# Nanobody variants against a Fido domain-containing protein

The target is a Fido domain-containing protein from the Sinorhizobium/Ensifer group.

Target sequence: MKPISFDALVQAHDLTIKRHGGLPGIRDEGAIRGAIARPVNVALYEDDVTAGRLAAAVCVGIAKAYGFTDGNKRAALFALAMQLLILGFKLDASQKDTRDVIWAVADGNIGEAELAVWVDAHLLPTDH

Starting nanobody (VHH), numbered sequentially along the chain: QVQLVESGGGLVQAGGSLRLSCAASGFTFGFAWSGWYRQAPGKQRELVAAIFSGDSTVYADFVKGRFTISRGNAKNTVYLQMNSLSVEDTAVYYCATAIYLRNESDHEDYWGQGTQVTVSS

The two are predicted to dock like this:
Amino acid sequence: MKPISFDALVQAHDLTIKRHGGLPGIRDEGAIRGAIARPVNVALYEDDVTAGRLAAAVCVGIAKAYGFTDGNKRAALFALAMQLLILGFKLDASQKDTRDVIWAVADGNIGEAELAVWVDAHLLPTDH
Amino acid sequence: QVQLVESGGGLVQAGGSLRLSCAASGFTFGFAWSGWYRQAPGKQRELVAAIFSGDSTVYADFVKGRFTISRGNAKNTVYLQMNSLSVEDTAVYYCATAIYLRNESDHEDYWGQGTQVTVSS
Repeated sequence: MKPISFDALVQAHDLTIKRHGGLPGIRDEGAIRGAIARPVNVALYEDDVTAGRLAAAVCVGIAKAYGFTDGNKRAALFALAMQLLILGFKLDASQKDTRDVIWAVADGNIGEAELAVWVDAHLLPTDH
Repeated sequence: QVQLVESGGGLVQAGGSLRLSCAASGFTFGFAWSGWYRQAPGKQRELVAAIFSGDSTVYADFVKGRFTISRGNAKNTVYLQMNSLSVEDTAVYYCATAIYLRNESDHEDYWGQGTQVTVSS
């Protein structure tokens, strides 16, 4: 089980701050690294884990860790997409729906398990 | 002023069906998602189903294919078709809707007053 790159996530976050505004920077690097490690722990302790379960783990971790000064929800979206790419998938859902699902998760309206199922229902293999 | 009006609750025998409706009005911008939550006595409120503006859906694990969330043609009404009901489904069901603010990067959540669903054995 391969986690996403910390440096790649920070680069993606820097770009999203440039495009959408907000304060740059990292508030808590340890929280970000802990969130990135969540899929590794899921794969270690759970059997027959799905791509959606793994991607949801890092997505929720980033959204709720508040490790960036601003843009934690957008960073969570990038983390989801990056983890799926490592697993050989991309999402088959609109960017608007994907953002709104992640916002609902971050706000506590939808749980991590529900996100995992939603992701699994919207997977597309990357070699097509 | 945003208003959510639920309807369709009531008493039903186990194995039966109900259809809940939630009509939303009084908003200027579109919605991000709408959903149904439920709360049984002594329990925490829990998600049942949600539908997003692009029509993708989310269901709680306990639904197990028995319920279907959908949206009316005008997109101001959200439905929950509930089939194969059991006593464990007895609860107050709440409609919730996230309405976009001026820009679509923000939204505000609104809740209905709830409609009682009672499943008898």

All structures and binding outcomes here are computed predictions, with no measurements behind them.

## CDR3 and the target's charged helical surface

Variant 1 changes Tyr100 to Arg in the binder's CDR3 and is predicted to be neutral. The tyrosine rests against target Lys96 and Asp100 and hydrogen-bonds to the latter. Arginine forms a salt bridge with Asp100 but brings its positive charge near Lys96, which loses its salt bridge to binder Glu104. These effects may cancel. The starting design remains the incumbent.

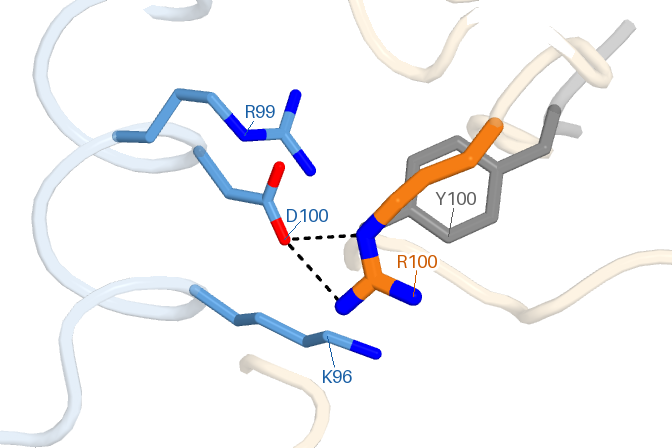
Binder Tyr100 to Arg, with the old side chain in gray, the new one in orange, and target Lys96, Arg99 and Asp100 in blue. Each close-up shows one of several predicted models, with close polar atoms joined by dashes; the text follows the consensus of the predictions, so the two can differ.

In variant 2, CDR3 Ser105 to Trp, the modelled interaction gets stronger. Serine only grazes target Arg99 and Trp103, whereas tryptophan lies against both, reaches His20 and Arg74, and makes a backbone hydrogen bond to Trp103. Binder Glu104 also moves its salt bridge from target Lys96 to Arg99. The broad indole probably helps by covering surface that serine leaves open. This variant becomes the incumbent.

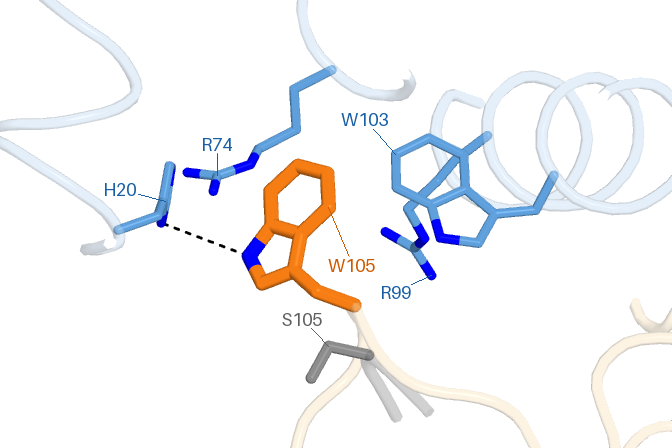
Binder Ser105 to Trp beside target His20, Arg74, Arg99 and Trp103.

## The CDR loops from target Lys96 to Asn109

Variant 3 combines Trp33 to Ile in CDR1 with Thr57 to Ile in CDR2 and is a far poorer predicted binder. In the incumbent, Trp33 sits against target Ala104 and Asn109, while Thr57 hardly meets target Trp118. The variant has no reliable docked arrangement. Loss of the aromatic ring is a plausible cause, though the pair does not isolate it.

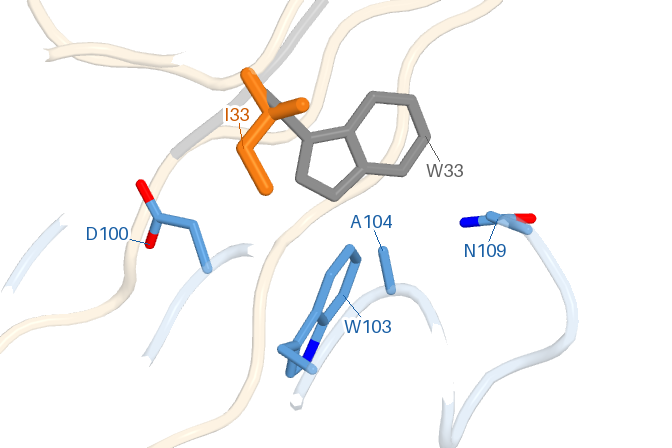
Binder Trp33 to Ile near target Asp100, Trp103, Ala104 and Asn109.

Variant 4, CDR2 Ser53 to Tyr together with Tyr100 to Arg, is predicted to be strongly deleterious, and the nanobody can no longer be placed with confidence. Ser53 lies at the fringe of target Lys96, Asp97 and Asp100. Because Arg100 alone is neutral in the starting design, suspicion falls on the bulky ring at position 53, or on the combination.

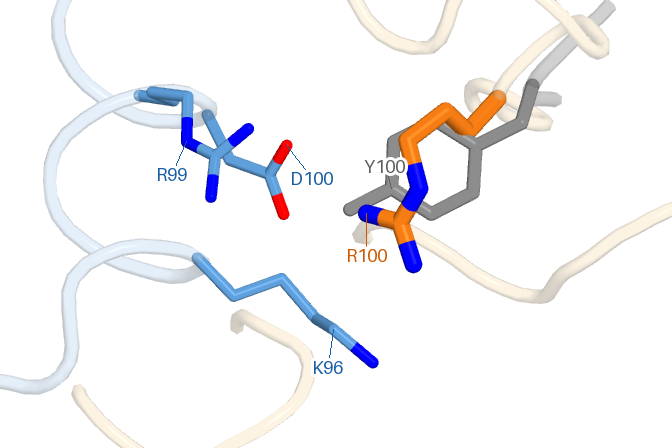
Binder Tyr100 to Arg with target Lys96, Arg99 and Asp100.

With Ser53 to His and Gly54 to Lys in variant 5, the modelled interaction gets much weaker. The incumbent's Gly54 backbone hydrogen-bonds to target Asp97, but the variant yields no dependable complex to compare. Although lysine could in principle pair with that aspartate, this stretch of CDR2 may lack room for larger side chains at both positions.

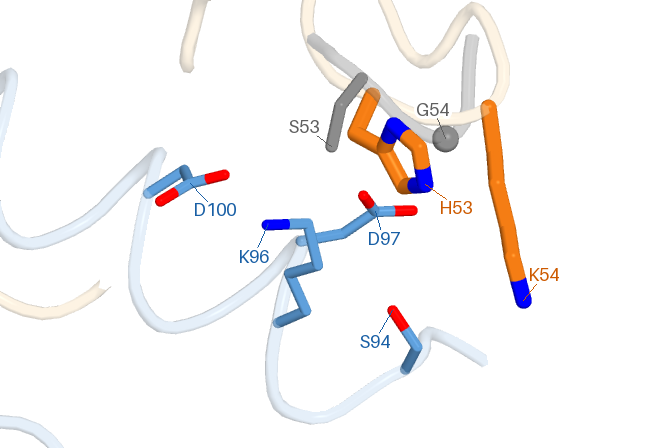
Binder Ser53 to His and Gly54 to Lys near target Ser94, Lys96, Asp97 and Asp100.

Variant 6 changes Asp109 to Leu in CDR3 and is predicted to be beneficial. The aspartate hydrogen-bonds to target Asn109 but sits close to the like-charged target Asp107. Leucine gives up the bond and only brushes Asn109, so the gain probably comes from relieving repulsion more than from new packing. Leu109 joins Trp105 in the incumbent.

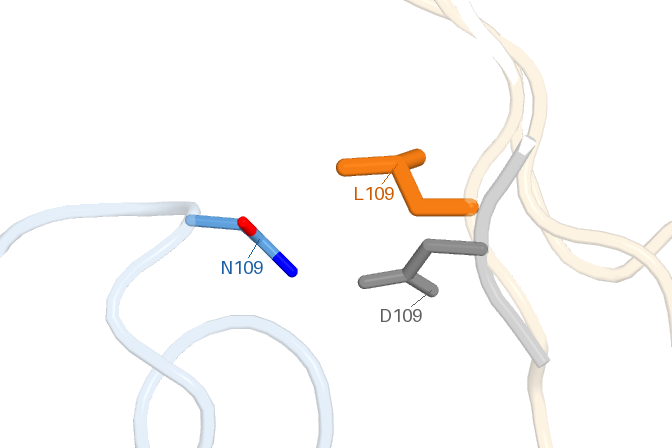
Binder Asp109 to Leu next to target Asn109.

Pairing Ser53 to Glu with CDR3 Glu104 to Trp makes variant 7 a poorer predicted binder. Glu53 gains a salt bridge with target Lys96. Trp104 leans on target Arg99 and Trp103 but lacks the glutamate's backbone hydrogen bond to Arg99, and binder Ala32 loses contact with target Asp100. The new contacts apparently fail to repay the losses, and neither substitution can be blamed separately.

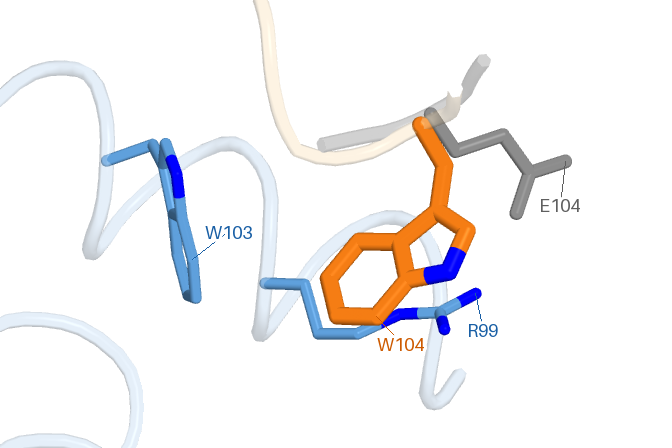
Binder Glu104 to Trp with target Arg99 and Trp103.

Variant 8 carries Gly54 to Asp and Trp105 to Tyr, a pair predicted to be severely deleterious. No trustworthy binding geometry emerges. Asp54 would put a negative charge beside target Asp97, and tyrosine might not reproduce the tryptophan's coverage of target His20, Arg74, Arg99 and Trp103. Either could contribute.

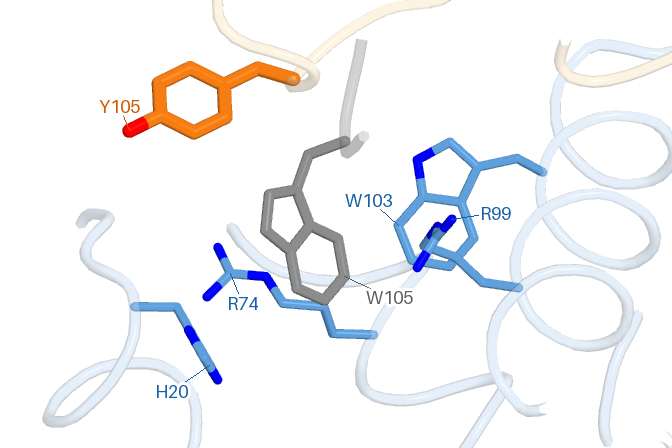
Binder Trp105 to Tyr, overlaid on the incumbent's pose, with target His20, Arg74, Arg99 and Trp103.

Changing CDR1 Ala32 to Lys in variant 9 weakens the modelled interaction. Both residues touch target Asp100, but lysine forms no salt bridge with it. Meanwhile binder His107 loses its hydrogen bond to Asp100 and its packing against Asp100 and target Trp103. The longer side chain seems to disturb a neighbour that already serves this site.

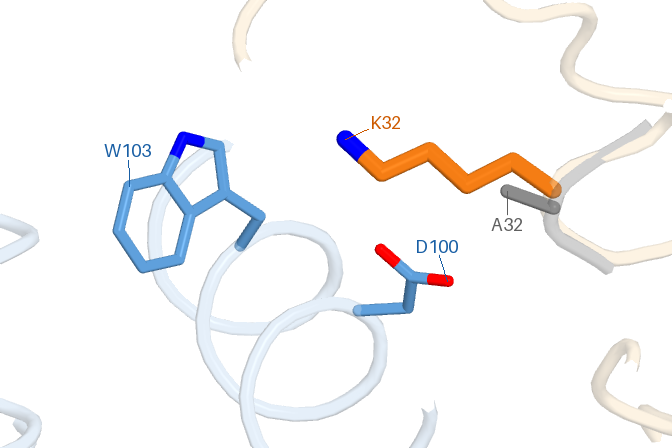
Binder Ala32 to Lys beside target Asp100 and Trp103.

Variant 10 joins CDR2 Asp55 to Gly with Trp105 to Asp and is a better predicted binder. Asp105 keeps the backbone hydrogen bond to target Trp103 and exchanges aromatic packing for salt bridges with target Arg74 and Arg99. Position 55 has only marginal contact with target Asp97 before and after, though glycine removes a nearby negative charge and may ease the turn. The credit cannot be divided, and both substitutions are carried forward.

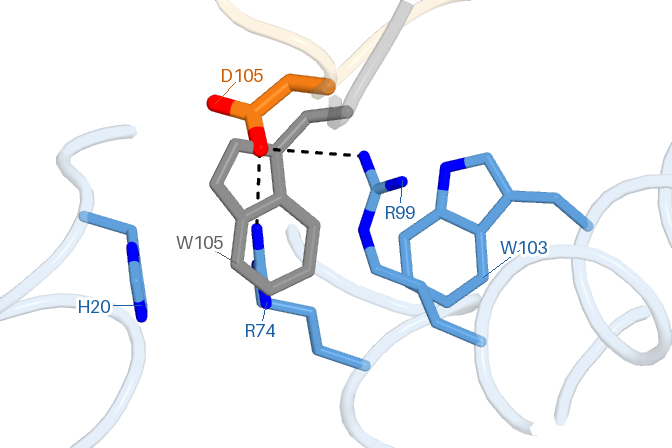
Binder Trp105 to Asp among target His20, Arg74, Arg99 and Trp103.

## The surfaces around target Asp97, Trp103 and Trp118

Variant 11, Phe52 to Arg in CDR2, is predicted to be highly deleterious. Phenylalanine covers target Asp100, Val101 and Ile110, and with arginine the nanobody finds no convincing placement. Despite the nearby aspartate, the valine and isoleucine make this patch largely nonpolar, so burying a charge here is probably costly.

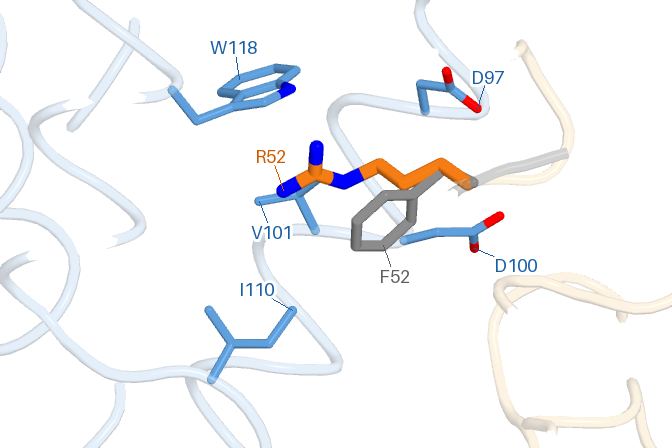
Binder Phe52 to Arg, overlaid on the incumbent's pose, with target Asp97, Asp100, Val101, Ile110 and Trp118.

For variant 12, Trp33 to Tyr plus CDR2 Val58 to Ile, the modelled interaction is essentially unchanged. Tyr33 still rests on target Ala104 and replaces packing against target Asn109 with a hydrogen bond. Ile58 keeps valine's contacts with target Glu114 and Trp118 and extends to Val101 and Ile110. Both changes may be harmless, or one may offset the other. Neither is retained at this step.

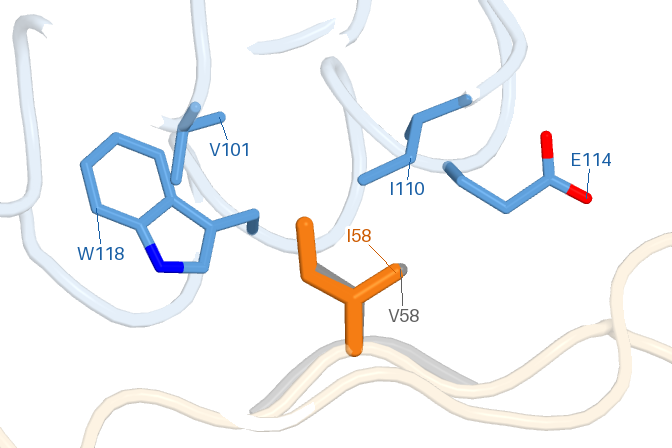
Binder Val58 to Ile with target Val101, Ile110, Glu114 and Trp118.

Variant 13 changes Ser56 to Ala in CDR2 and is a much poorer predicted binder. The serine hydroxyl hydrogen-bonds to target Asp97 and Trp118, and the residue also packs against Trp118. Alanine preserves only the backbone hydrogen bond to Asp97. Since the substitution removes just the hydroxyl, that small polar group appears central to anchoring the loop.

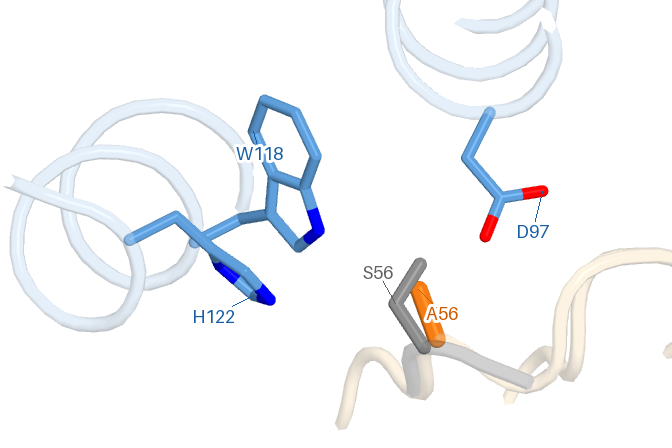
Binder Ser56 to Ala near target Asp97, Trp118 and His122.

His107 to Tyr, in CDR3 of variant 14, is predicted to be neutral. Histidine contacts target Asp100 and Trp103 and hydrogen-bonds to Asp100. Tyrosine stays against Trp103 but bonds to the backbone of target Ala104 instead. This looks like an even exchange between polar rings, and the incumbent keeps His107.

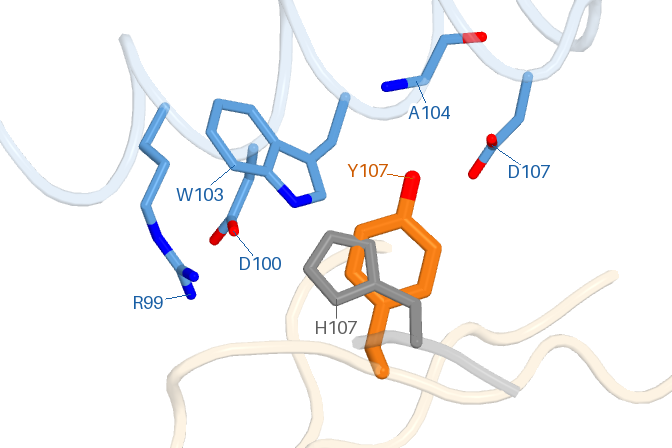
Binder His107 to Tyr with target Arg99, Asp100, Trp103, Ala104 and Asp107.

In variant 15, Gly54 to Arg, the modelled interaction gets weaker. The backbone hydrogen bond to target Asp97 survives, and arginine adds packing against target Ser94, Lys96 and Asp97, so the contacts do not explain the result. Every variant replacing Gly54 fares worse, whichever charge it introduces, which suggests that the turn prefers glycine's backbone freedom.

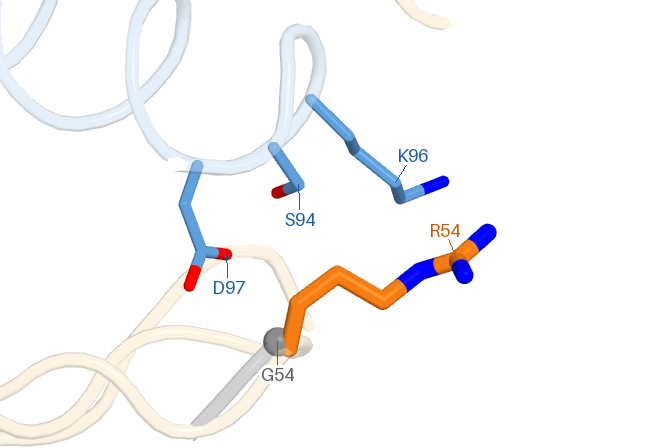
Binder Gly54 to Arg beside target Ser94, Lys96 and Asp97.

Variant 16 combines Ser56 to Ala with Glu104 to Asp and is predicted to be strongly deleterious. Ala56 scarcely reaches target Asp97 and Trp118, with none of serine's hydrogen bonds left. Asp104 gains a backbone hydrogen bond to target Arg99, which the incumbent's glutamate only skims, while binder His107 loses its packing against target Trp103. Given variant 13, the missing hydroxyl could account for the decline.

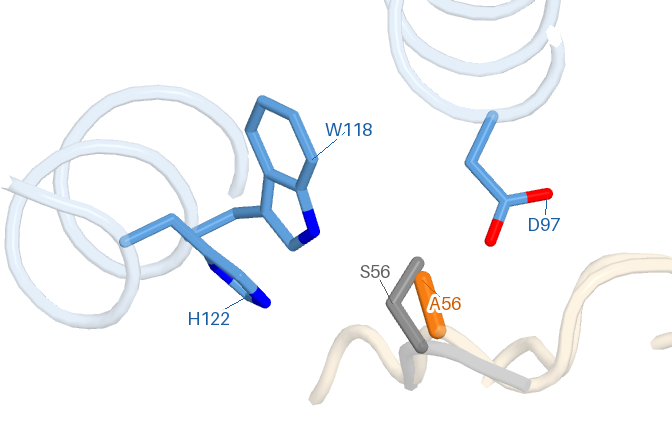
Binder Ser56 to Ala with target Asp97, Trp118 and His122.

Val58 to Ile and Asp105 to Thr together make variant 17 a better predicted binder. Ile58 adds target Ile110 to its contacts with Glu114 and Trp118. Thr105 gives up the salt bridges to target Arg74 and Arg99 and the backbone bond to Trp103, and packs against that tryptophan instead. Binder Asp106 gains a hydrogen bond to the same residue, and Leu109 settles against target Asn109. Closer packing may outweigh the lost charge pairs, but neither substitution is tested alone. Both enter the incumbent.

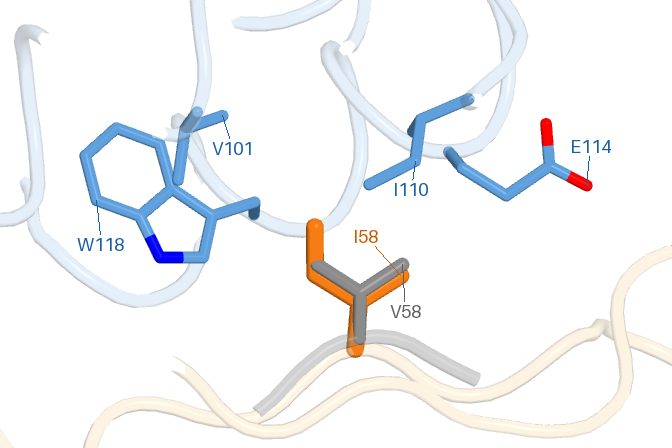
Binder Val58 to Ile near target Val101, Ile110, Glu114 and Trp118.

With Ser56 to Lys in variant 18, the modelled interaction becomes far weaker. Lysine lies against target His122 and makes none of serine's hydrogen bonds to target Asp97 and Trp118. Binder Gly55 also loses its backbone bond to Asp97. As with alanine, the likely problem is the absence of a short, well-placed hydroxyl, for which a positive charge does not compensate.

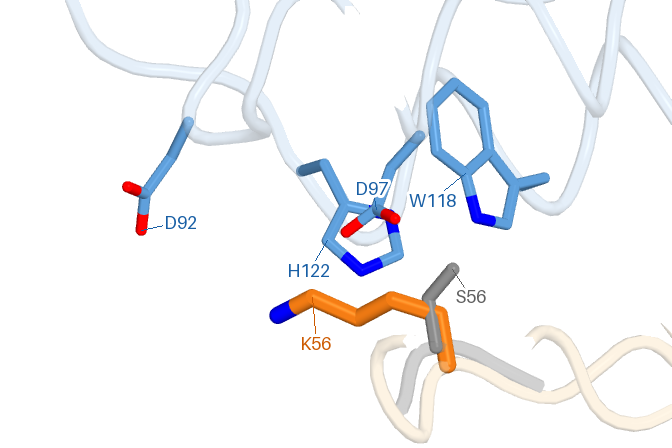
Binder Ser56 to Lys among target Asp92, Asp97, Trp118 and His122.

## The whole interface

Variant 17 is the best design overall, a far better predicted binder than the start, with a confidently modelled interface. It carries Asp55 to Gly, Val58 to Ile, Ser105 to Thr and Asp109 to Leu.

Final sequence: QVQLVESGGGLVQAGGSLRLSCAASGFTFGFAWSGWYRQAPGKQRELVAAIFSGGSTIYADFVKGRFTISRGNAKNTVYLQMNSLSVEDTAVYYCATAIYLRNETDHELYWGQGTQVTVSS

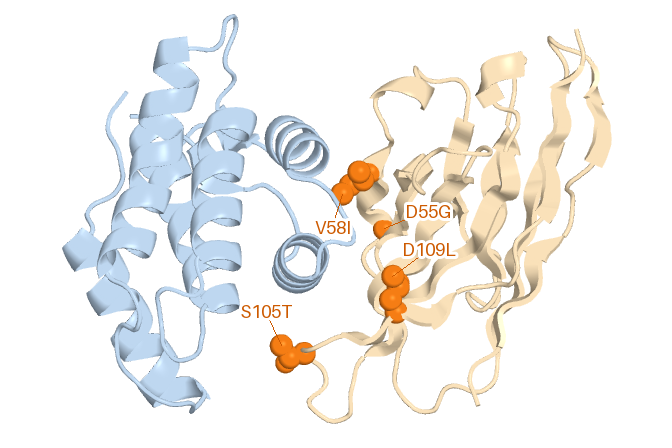
The final complex, with the target in pale blue, the binder in pale orange, and side chains that differ from the start as orange spheres.

The predictions favor a compact CDR2 turn around target Asp97. The backbones of binder Gly54, Gly55 and Ser56 hydrogen-bond to that residue, and the Ser56 hydroxyl bonds to both Asp97 and target Trp118. Beside the turn, they favor nonpolar side chains: Phe52 over target Val101 and Ile110, and a branched residue such as Ile58 against target Ile110, Glu114 and Trp118.

Rings suit the adjoining surface. Binder Trp33 covers target Ala104 and Asn109, supported by a hydrogen bond from framework Tyr37 to the Asn109 backbone. Binder Tyr100 and His107 engage target Asp100, with arginine and tyrosine, respectively, predicted to be neutral replacements. Binder position 105 is more permissive: tryptophan, aspartate and threonine each appear in an improved variant, and each engages target Trp103. At binder position 109, near target Asp107, uncharged leucine is preferred to aspartate.

The predictions argue against replacing binder Ser56 or Gly54, putting arginine at position 52, or putting lysine at position 32. Larger residues at position 53 and loss of the ring at position 33 also look unfavorable, though that evidence comes only from paired substitutions. Above all, they favor preserving the close fit of CDR2 over adding long, charged side chains simply because an opposite charge lies nearby on the target.